Engineer: The target is FimA, a P pilus assembly protein from Pseudomonas: MTSCASSILRRCCLALALCSLPVAAHDCTLSLSQAQIDLGSLRLGSLPIQPGQSELSLGLRRLSLTIVCPRPTAMLLRFEGAAAGPQAYRLARGYFTVGLGNARLDGEPVSLAVEGRPEEHGADWLMAPGRTVRVLAQGLPAKGRFFSAQVEVEPRLPLAMSRVGDETEIQGRGRFELVPGE

The starting design is a 93-residue minibinder: SARQELNFSDEPYSEENAIGAFKNIRYAAKFGDEEFMKEQVEEFKENQDKYSPKVILKVSELFLKAVEEVGKESLEEYKEFLKELIEKYKKKL

Modelled complex:
């Protein structure tokens, strides 16, 4: 008499694995309204320059960030890029800053604070290198499923780099990252 | 952790950017952030001529399909605008 015990054990193990429903990953999706930012092709040497200026703003760019989560999630945000000092990021020529404002969580206005400095909070916040920003509702850490904010990107070019005849586009990169909150 | 790239580019009015703008509108409507949604729609309208006709047509068709599938009242007011936009850009292809 041949035993089917090993076949029954295999089927039971497979059934137990199949009865263990996979938990959906706690993945949020970040989206930008403008993942590619236009600086255009500039004839930089022909721009009017005031006496005493050492750098040129290439204009403030406004775009939007959304974060969509499958369940209520703490919103901790970083911007990652090659640092250009304590408050900016590197371009091939010059640097840029990144700010957040008009933050909302589940359709309600919220404030932002630097992680580890809860007394320094407000409606607008610079996404400086190495800093994590947390969402506060009524002064307290908050969770939500839908985060939206205005993003302000301001590229700047030192005037020494604005020579006539250089038609290479100004290039650079970075990324927003949602950081685990707990 | 989730991430979203940001690049400086000489091709900023790409299909990727248009789809990103559409996604923001769809998510805002889904989660009931009507103020943010309206702001995003106005930005799309203001920049429509900066995209190629093929890109605008594709995104407008995606948006119209989403209006029909989602069925939210906040999206219904855009239906006629989208139909007119689709007809406009079909003629340019």
């Amino acid at each position: 008499m041949t035993s089917c015990a090993s076949s029954i054990l295999r089927r039971c193990c497979l059934a137990l694995a199949l009865c263990s429903l996979p938990v959906a990953a706690h993945d949020c999706t970040l989206s930008l309204s403008q993942a590619q930012i236009d600086l255009g092709s500039l004839r930089l040497g022909s721009l009017p320059i005031q006496p005493g200026q050492s750098e040129l703003s290439l204009g403030l760019r406004r775009l939007s960030l959304t974060i969509v989560c499958p369940r209520p999630t703490a919103m901790l945000l970083r911007f990652e890029g090659a640092a250009a000092g304590p408050q900016a990021y590197r371009l091939a020529r010059g640097y840029f800053t990144v700010g957040l404002g008009n933050a909302r969580l589940d359709g309600e206005p919220v404030s932002l604070a630097v992680e580890g400095r809860p007394e320094e909070h407000g409606a607008d916040w610079l996404m400086a290198p190495g800093r994590t920003v947390r969402v506060l509702a009524q002064g307290l850490p908050a969770k939500g499923r839908f985060f939206s904010a205005q993003v302000e990107v301001e590229p700047r070019l030192p005037l020494a780099m604005s020579r006539v005849g250089d038609e290479t586009e100004i290039q650079g990169r970075g990324r927003f990252e949602l950081v685990p909150g707990e | 952790s989730a991430r979203q790239e940001l690049n400086f580019s000489d091709e900023p009015y790409s299909e990727e950017n248009a789809i990103g703008a559409f996604k923001n509108i769809r998510y805002a409507a889904k989660f009931g952030d009507e103020e943010f949604m309206k702001e995003q729609v106005e930005e799309f309208k203001e920049n429509q001529d900066k995209y190629s006709p093929k890109v605008i047509l594709k995104v407008s068709e995606l948006f119209l399909k989403a209006v029909e599938e989602v069925g939210k009242e906040s999206l219904e007011e855009y239906k006629e605008f989208l139909k007119e936009l689709i007809e406009k850009y079909k003629k340019k292809l």

How does it sit?

Analyst: The structures and outcomes here are all computed, with none measured in a laboratory. The binder's first strand makes backbone hydrogen bonds to target A35 and I37 on one side and G172, G174 and F176 on the other. Two binder helices rest on a patch around target T66, V68 and F146.

Engineer: The first step changes the binder by E11I and K23F. The old residues only graze target Q36 and S31, respectively.

Analyst: The pair scores below the starting design, which remains the working design. Both replacements still only skim the target, so they probably add hydrophobic surface without burying it.

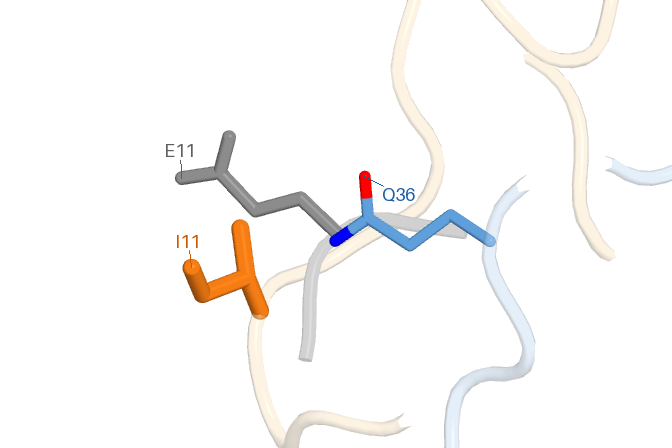
E11I near target Q36, with the old side chain gray, the new one orange and target residues blue. These views use one predicted model apiece and draw its polar contacts as dashes; the description keeps to bonds found in a majority of the models.

Engineer: What about A2P and F31L? Binder A2 touches target C28 and pairs with L178's backbone, while binder F31 lies against target V68, R145 and F146.

Analyst: They are predicted to be very harmful, leaving no reliable binding arrangement. Proline lacks a backbone NH for strand pairing and leucine gives up a flat ring; either could matter.

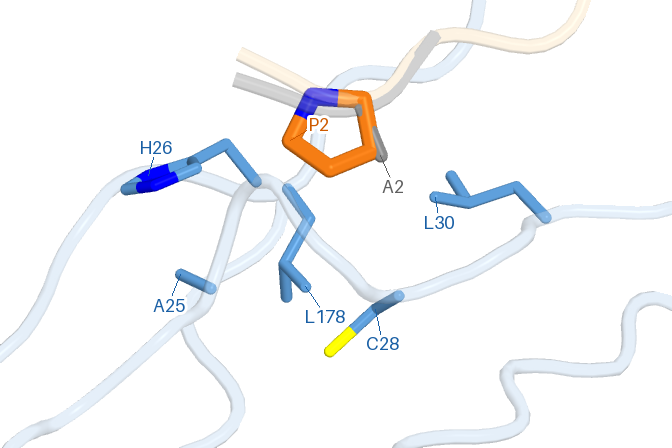
A2P near target C28, L30 and L178.

Engineer: Next come R3S, F8W and E39Q. Binder R3 sits by target R175 and E177, F8 fills a pocket including target I37, L39, L91 and V153, and E39 has no lasting contact.

Analyst: This scores above the start and becomes the working design. S3 keeps target E177, W8 occupies the pocket and reaches target R61, and Q39 remains unengaged. Removing a positive charge beside R175 plausibly helps, though no change is isolated.

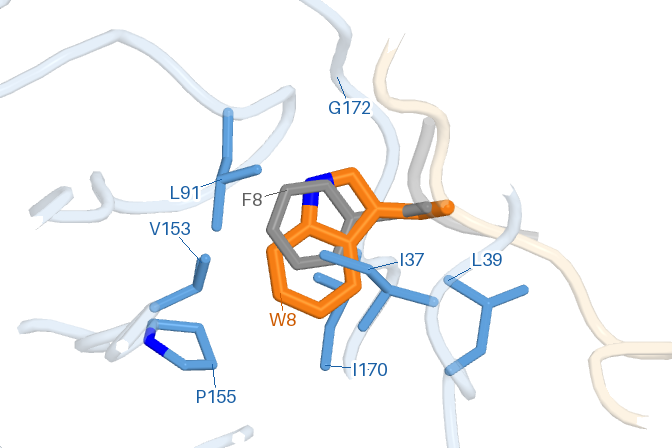
F8W among target I37, L39, L91 and V153.

Engineer: And L6I with W8Y? Binder L6 contacts target L32, I37 and F79, beside W8's pocket.

Analyst: The variant scores far below the working design. I6 keeps those neighbors, but Y8 retains only target L39 of the pocket's hydrophobic lining. Tyrosine's hydroxyl may be costly to bury there, and isoleucine's different branching could contribute.

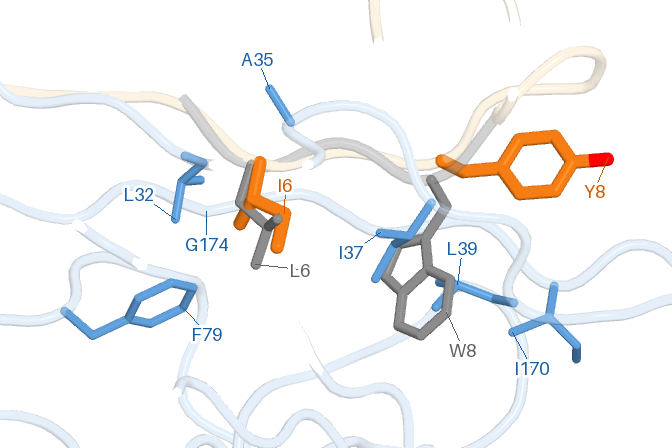
W8Y and L6I near target L32, I37, L39 and F79.

Engineer: Take P12E, F36Y and E43R. Binder P12 touches target D38, F36 covers target S64, T66, F146 and S148, and E43 has no stable partner.

Analyst: Together they are predicted to be very harmful, and the binder's placement becomes uncertain. E12 might repel target D38, or Y36's hydroxyl might crowd its patch, but there are no dependable contacts to tell.

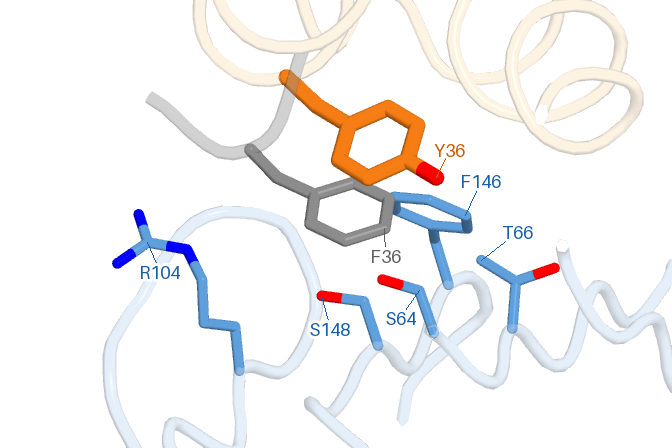
F36Y laid onto the earlier design's pose, near target S64, T66 and F146.

Engineer: How about L6Q, N7H and A28V? Binder L6 contacts target L32, I37 and F79, N7 pairs with the backbone of target A35 and I37, and A28 touches target F146.

Analyst: This scores far below the working design. The binder shifts: Q6 keeps only target L32, H7 loses the pairing, V28 meets target T66, and W8 partly leaves its pocket. A polar side chain in the hydrophobic groove is one likely cause.

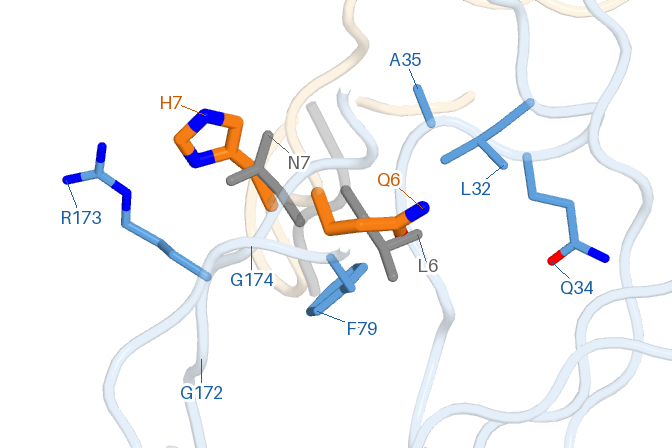
L6Q and N7H near target L32, A35 and F79.

Engineer: Now A2S, E5D and N17M. Binder A2 pairs with target L178, E5 rests on target R175, and N17 hydrogen-bonds to the backbone of target A35 and Q36.

Analyst: The set is predicted to be harmful. S2 adds a hydrogen bond to target C28 and D5 a salt bridge to R175, while M17 loses its predecessor's hydrogen bonds. The contacts don't clearly explain the net loss.

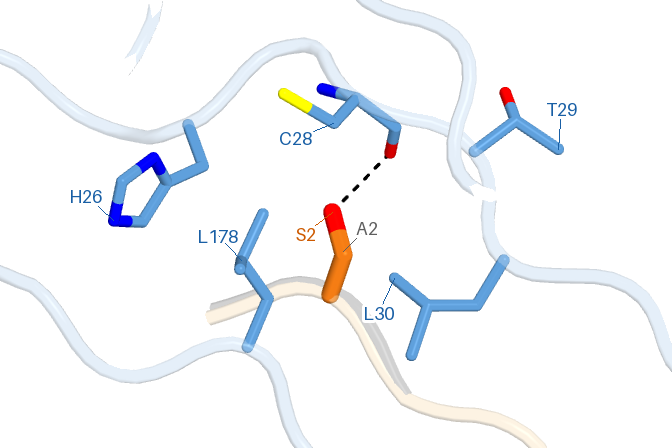
A2S near target C28 and L178.

Engineer: What of N17E, D33L and E35D? Binder N17 makes those same hydrogen bonds, and binder D33 and E35 both form salt bridges with target R104.

Analyst: These score below the working design. E17 only brushes target Q36, D35 keeps its bridge, and L33 touches just target F146. Leucine cannot complement R104's charge, which may explain part of the drop.

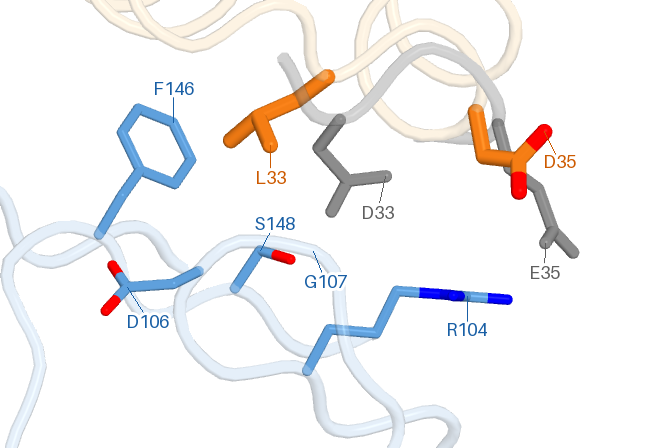
D33L and E35D near target R104 and F146.

Engineer: Consider W8F, A21K and F31Y. Binder W8 is in the pocket, A21 grazes target S33, and F31 lies on target V68, R145 and F146.

Analyst: The prediction is very harmful, with no trustworthy placement. Phenylalanine already fitted the pocket in the start, so suspicion falls more on lysine's bulk or tyrosine's hydroxyl.

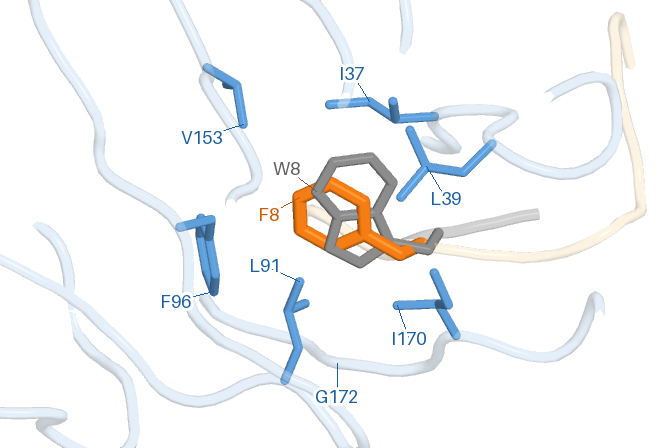
W8F among target I37, L39, F96 and V153.

Engineer: Then S1E, S9P and G20L? Binder S1 skims target H26, L178 and P180, S9 pairs with the backbone of target I37 and L39, and G20 grazes target L32 and S33.

Analyst: They score far below the working design. E1 and L20 find no lasting partner, and P9 loses the pairing and touches target Q171 instead. Proline probably interrupts the shared sheet.

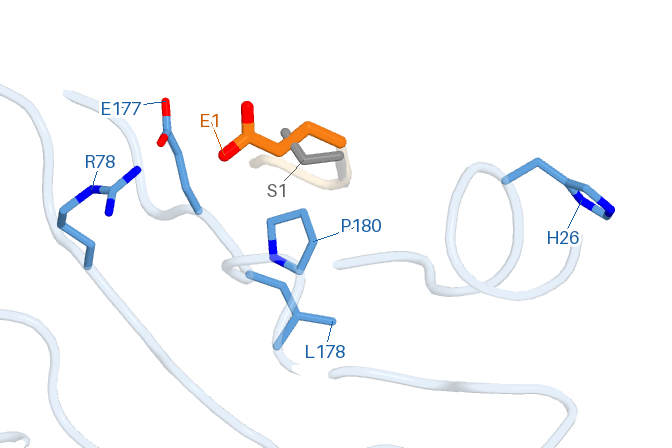
S1E near target H26, L178 and P180.

Engineer: What happens with A28V and E35A? Binder A28 touches target F146, and E35 bridges to target R104.

Analyst: The pair is predicted to be very harmful. V28 again sits against target T66, A35 loses contact, and binder D33 no longer rests on R104. Valine may be too bulky for the helix to settle, with the lost charge possibly contributing.

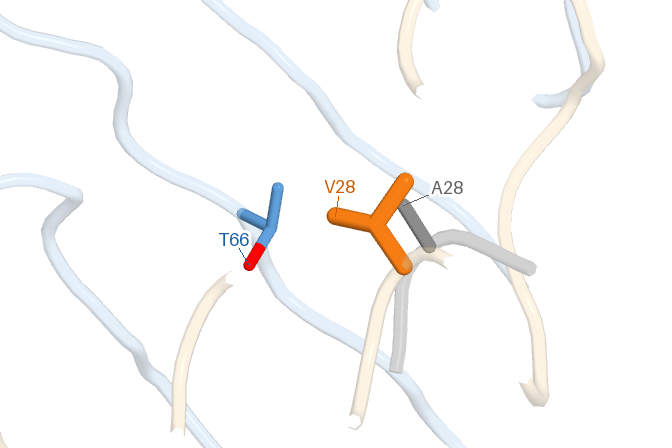
A28V beside target T66, with the old binder laid onto the new pose.

Engineer: Next are P12H, A21L and F31E. Binder P12 touches target D38, A21 grazes target S33, and F31 covers target V68, R145 and F146.

Analyst: This scores far below the working design and has no credible docked arrangement. Losing the ring at 31 or enlarging 21 could each be responsible, and histidine isn't ruled out.

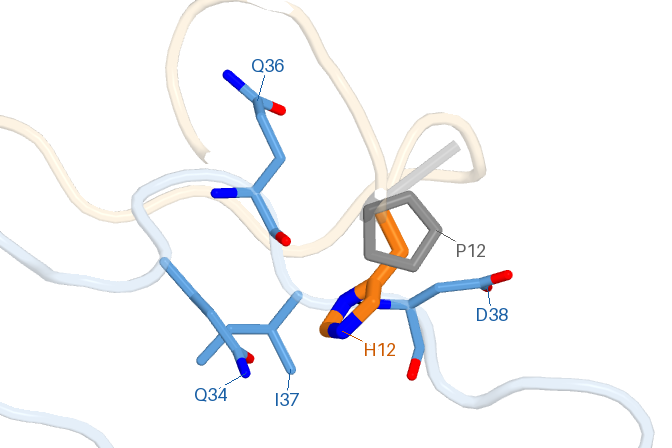
P12H near target Q36 and D38.

Engineer: And N7E with F22Y? Binder N7 pairs with target A35 and I37, while F22 has no regular contact.

Analyst: The two are predicted to be helpful, and this becomes the working design. E7 keeps the pairing and adds contact with target Q36; Y22 stays clear of the target. A negative charge near target R173 may suit, though no salt bridge appears. Binder E35's bridge to target R104 disappears, suggesting it is dispensable.

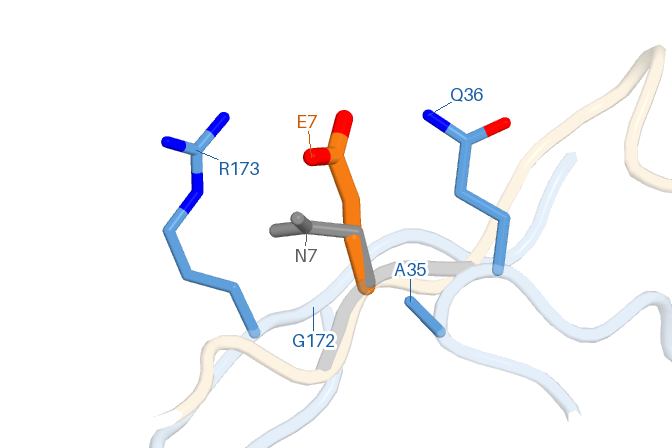
N7E near target A35, Q36 and R173.

Engineer: How do A2V, N17D and E43L fare? Binder A2 pairs with target L178, N17 bonds to target A35 and Q36, and E43 now hydrogen-bonds to target S33 and S64.

Analyst: They are predicted to be harmless but no gain, so the working design stays. V2 adds target L30, D17 only grazes target S33, and L43 lies against target R62 and L63. New packing may offset the lost hydrogen bonds, or those bonds may matter little.

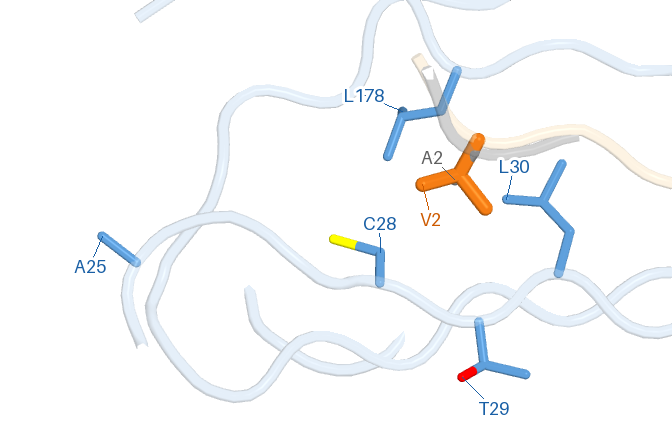
A2V near target L30 and L178.

Engineer: Now W8F, Y13M and A21G. Binder W8 fills the pocket, Y13 touches target D38, and A21 makes a backbone hydrogen bond to target S33.

Analyst: The result scores above the working design and replaces it. F8 keeps the pocket, M13 lies on target Q34 and Q36, and G21 skims target S31, L32 and S33. Binder Y22 now reaches S33, and L6 reaches target V153. Smaller side chains may let the binder seat more snugly, though the credit cannot be divided.

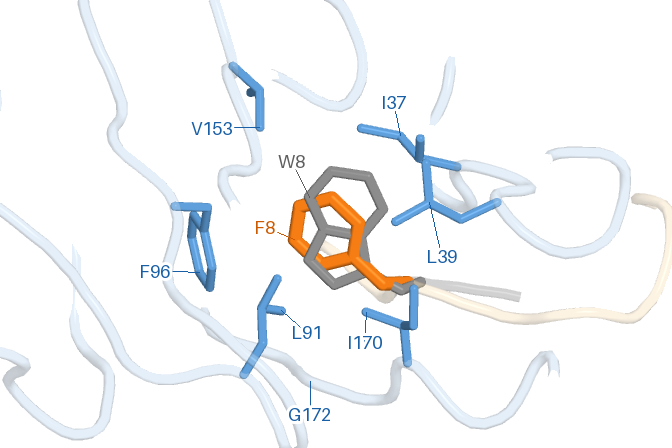
W8F among target I37, L39, L91 and V153.

Engineer: What about E5S, E7D and K30E? Binder E5 rests on target R175, E7 pairs with target A35 and I37, and K30 sits near the similarly charged target R145.

Analyst: This scores level with the working design, which stays. D7 bridges to target R173 and E30 to R145, while S5 only brushes R175. Exposed salt bridges often gain little because water competes, and binder D33 also loses contacts.

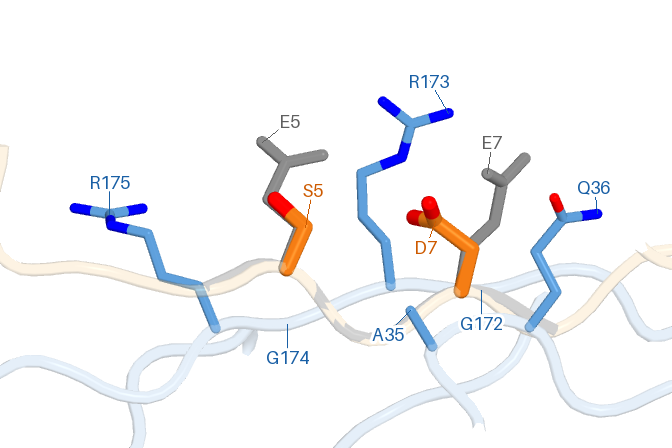
E7D and E5S near target R173 and R175.

Engineer: Take Q4T, L6N and F31S. Binder Q4 lies along target L30, S31 and L32, L6 contacts target L32, I37, F79 and V153, and F31 covers target D106, R145 and F146.

Analyst: They are predicted to be very harmful. T4 and N6 keep their backbone bonds but pack only against L32, and S31 of the binder loses contact. Strand pairing apparently cannot make up for so much lost packing.

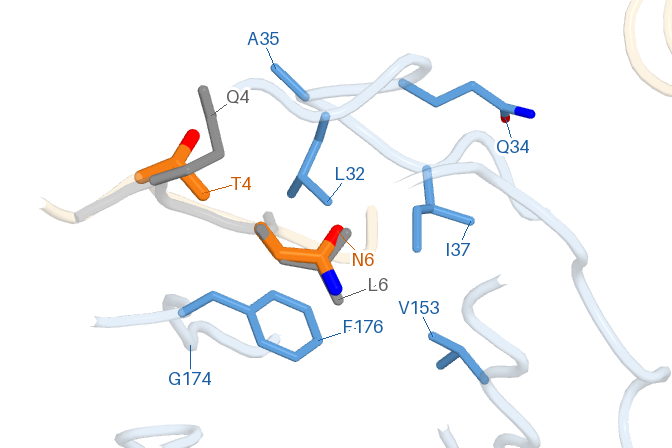
L6N and Q4T near target L32, I37 and V153.

Engineer: And E5Q, N24H and Y27S? Binder E5 rests on target R175, N24 hydrogen-bonds to target T66, and Y27 covers target V68 and F146.

Analyst: The set is predicted to be harmless, without improving on the working design. Q5 only skims R175 and S27 keeps just F146. H24 retains the T66 bond and reaches target T29 and V68, perhaps compensating for the missing tyrosine.

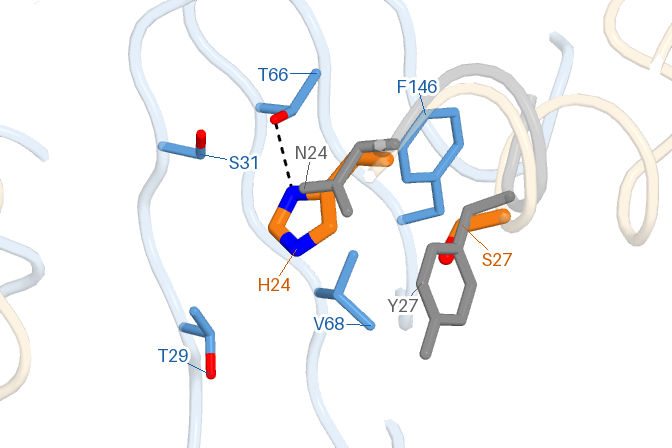
N24H and Y27S near target T66, V68 and F146.

Engineer: Which design comes out best overall?

Analyst: The one carrying R3S, N7E, Y13M, A21G, F22Y and E39Q, with F8 restored. It scores far above the start, with a confidently predicted interface: SASQELEFSDEPMSEENAIGGYKNIRYAAKFGDEEFMKQQVEEFKENQDKYSPKVILKVSELFLKAVEEVGKESLEEYKEFLKELIEKYKKKL

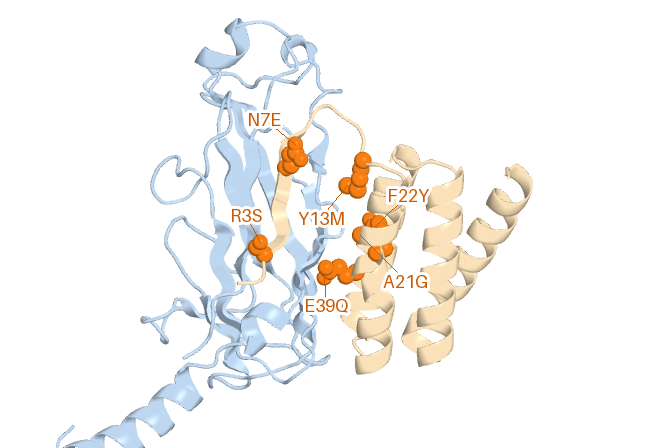
The final complex, with the target pale blue, the binder pale orange and side chains that differ from the start as orange spheres.

Engineer: So what does this target want from a binder?

Analyst: The predictions favor a strand paired with the target on both sides, with leucine at binder position 6 and phenylalanine or tryptophan at 8 filling the hydrophobic groove. They also favor a neutral residue at 3 near target R175 and glutamate or aspartate at 7.

On the helical face, they favor phenylalanines at binder 31 and 36 against target F146, small residues at 21 and 28, and aspartate at 33 facing target R104. Extra surface salt bridges show no clear benefit.

The changes to avoid are proline at binder 2 or 9, polar residues at 6, tyrosine at 8, extra bulk at 21 or 28, and replacing F31. These always came with other changes, so each warning is an inference.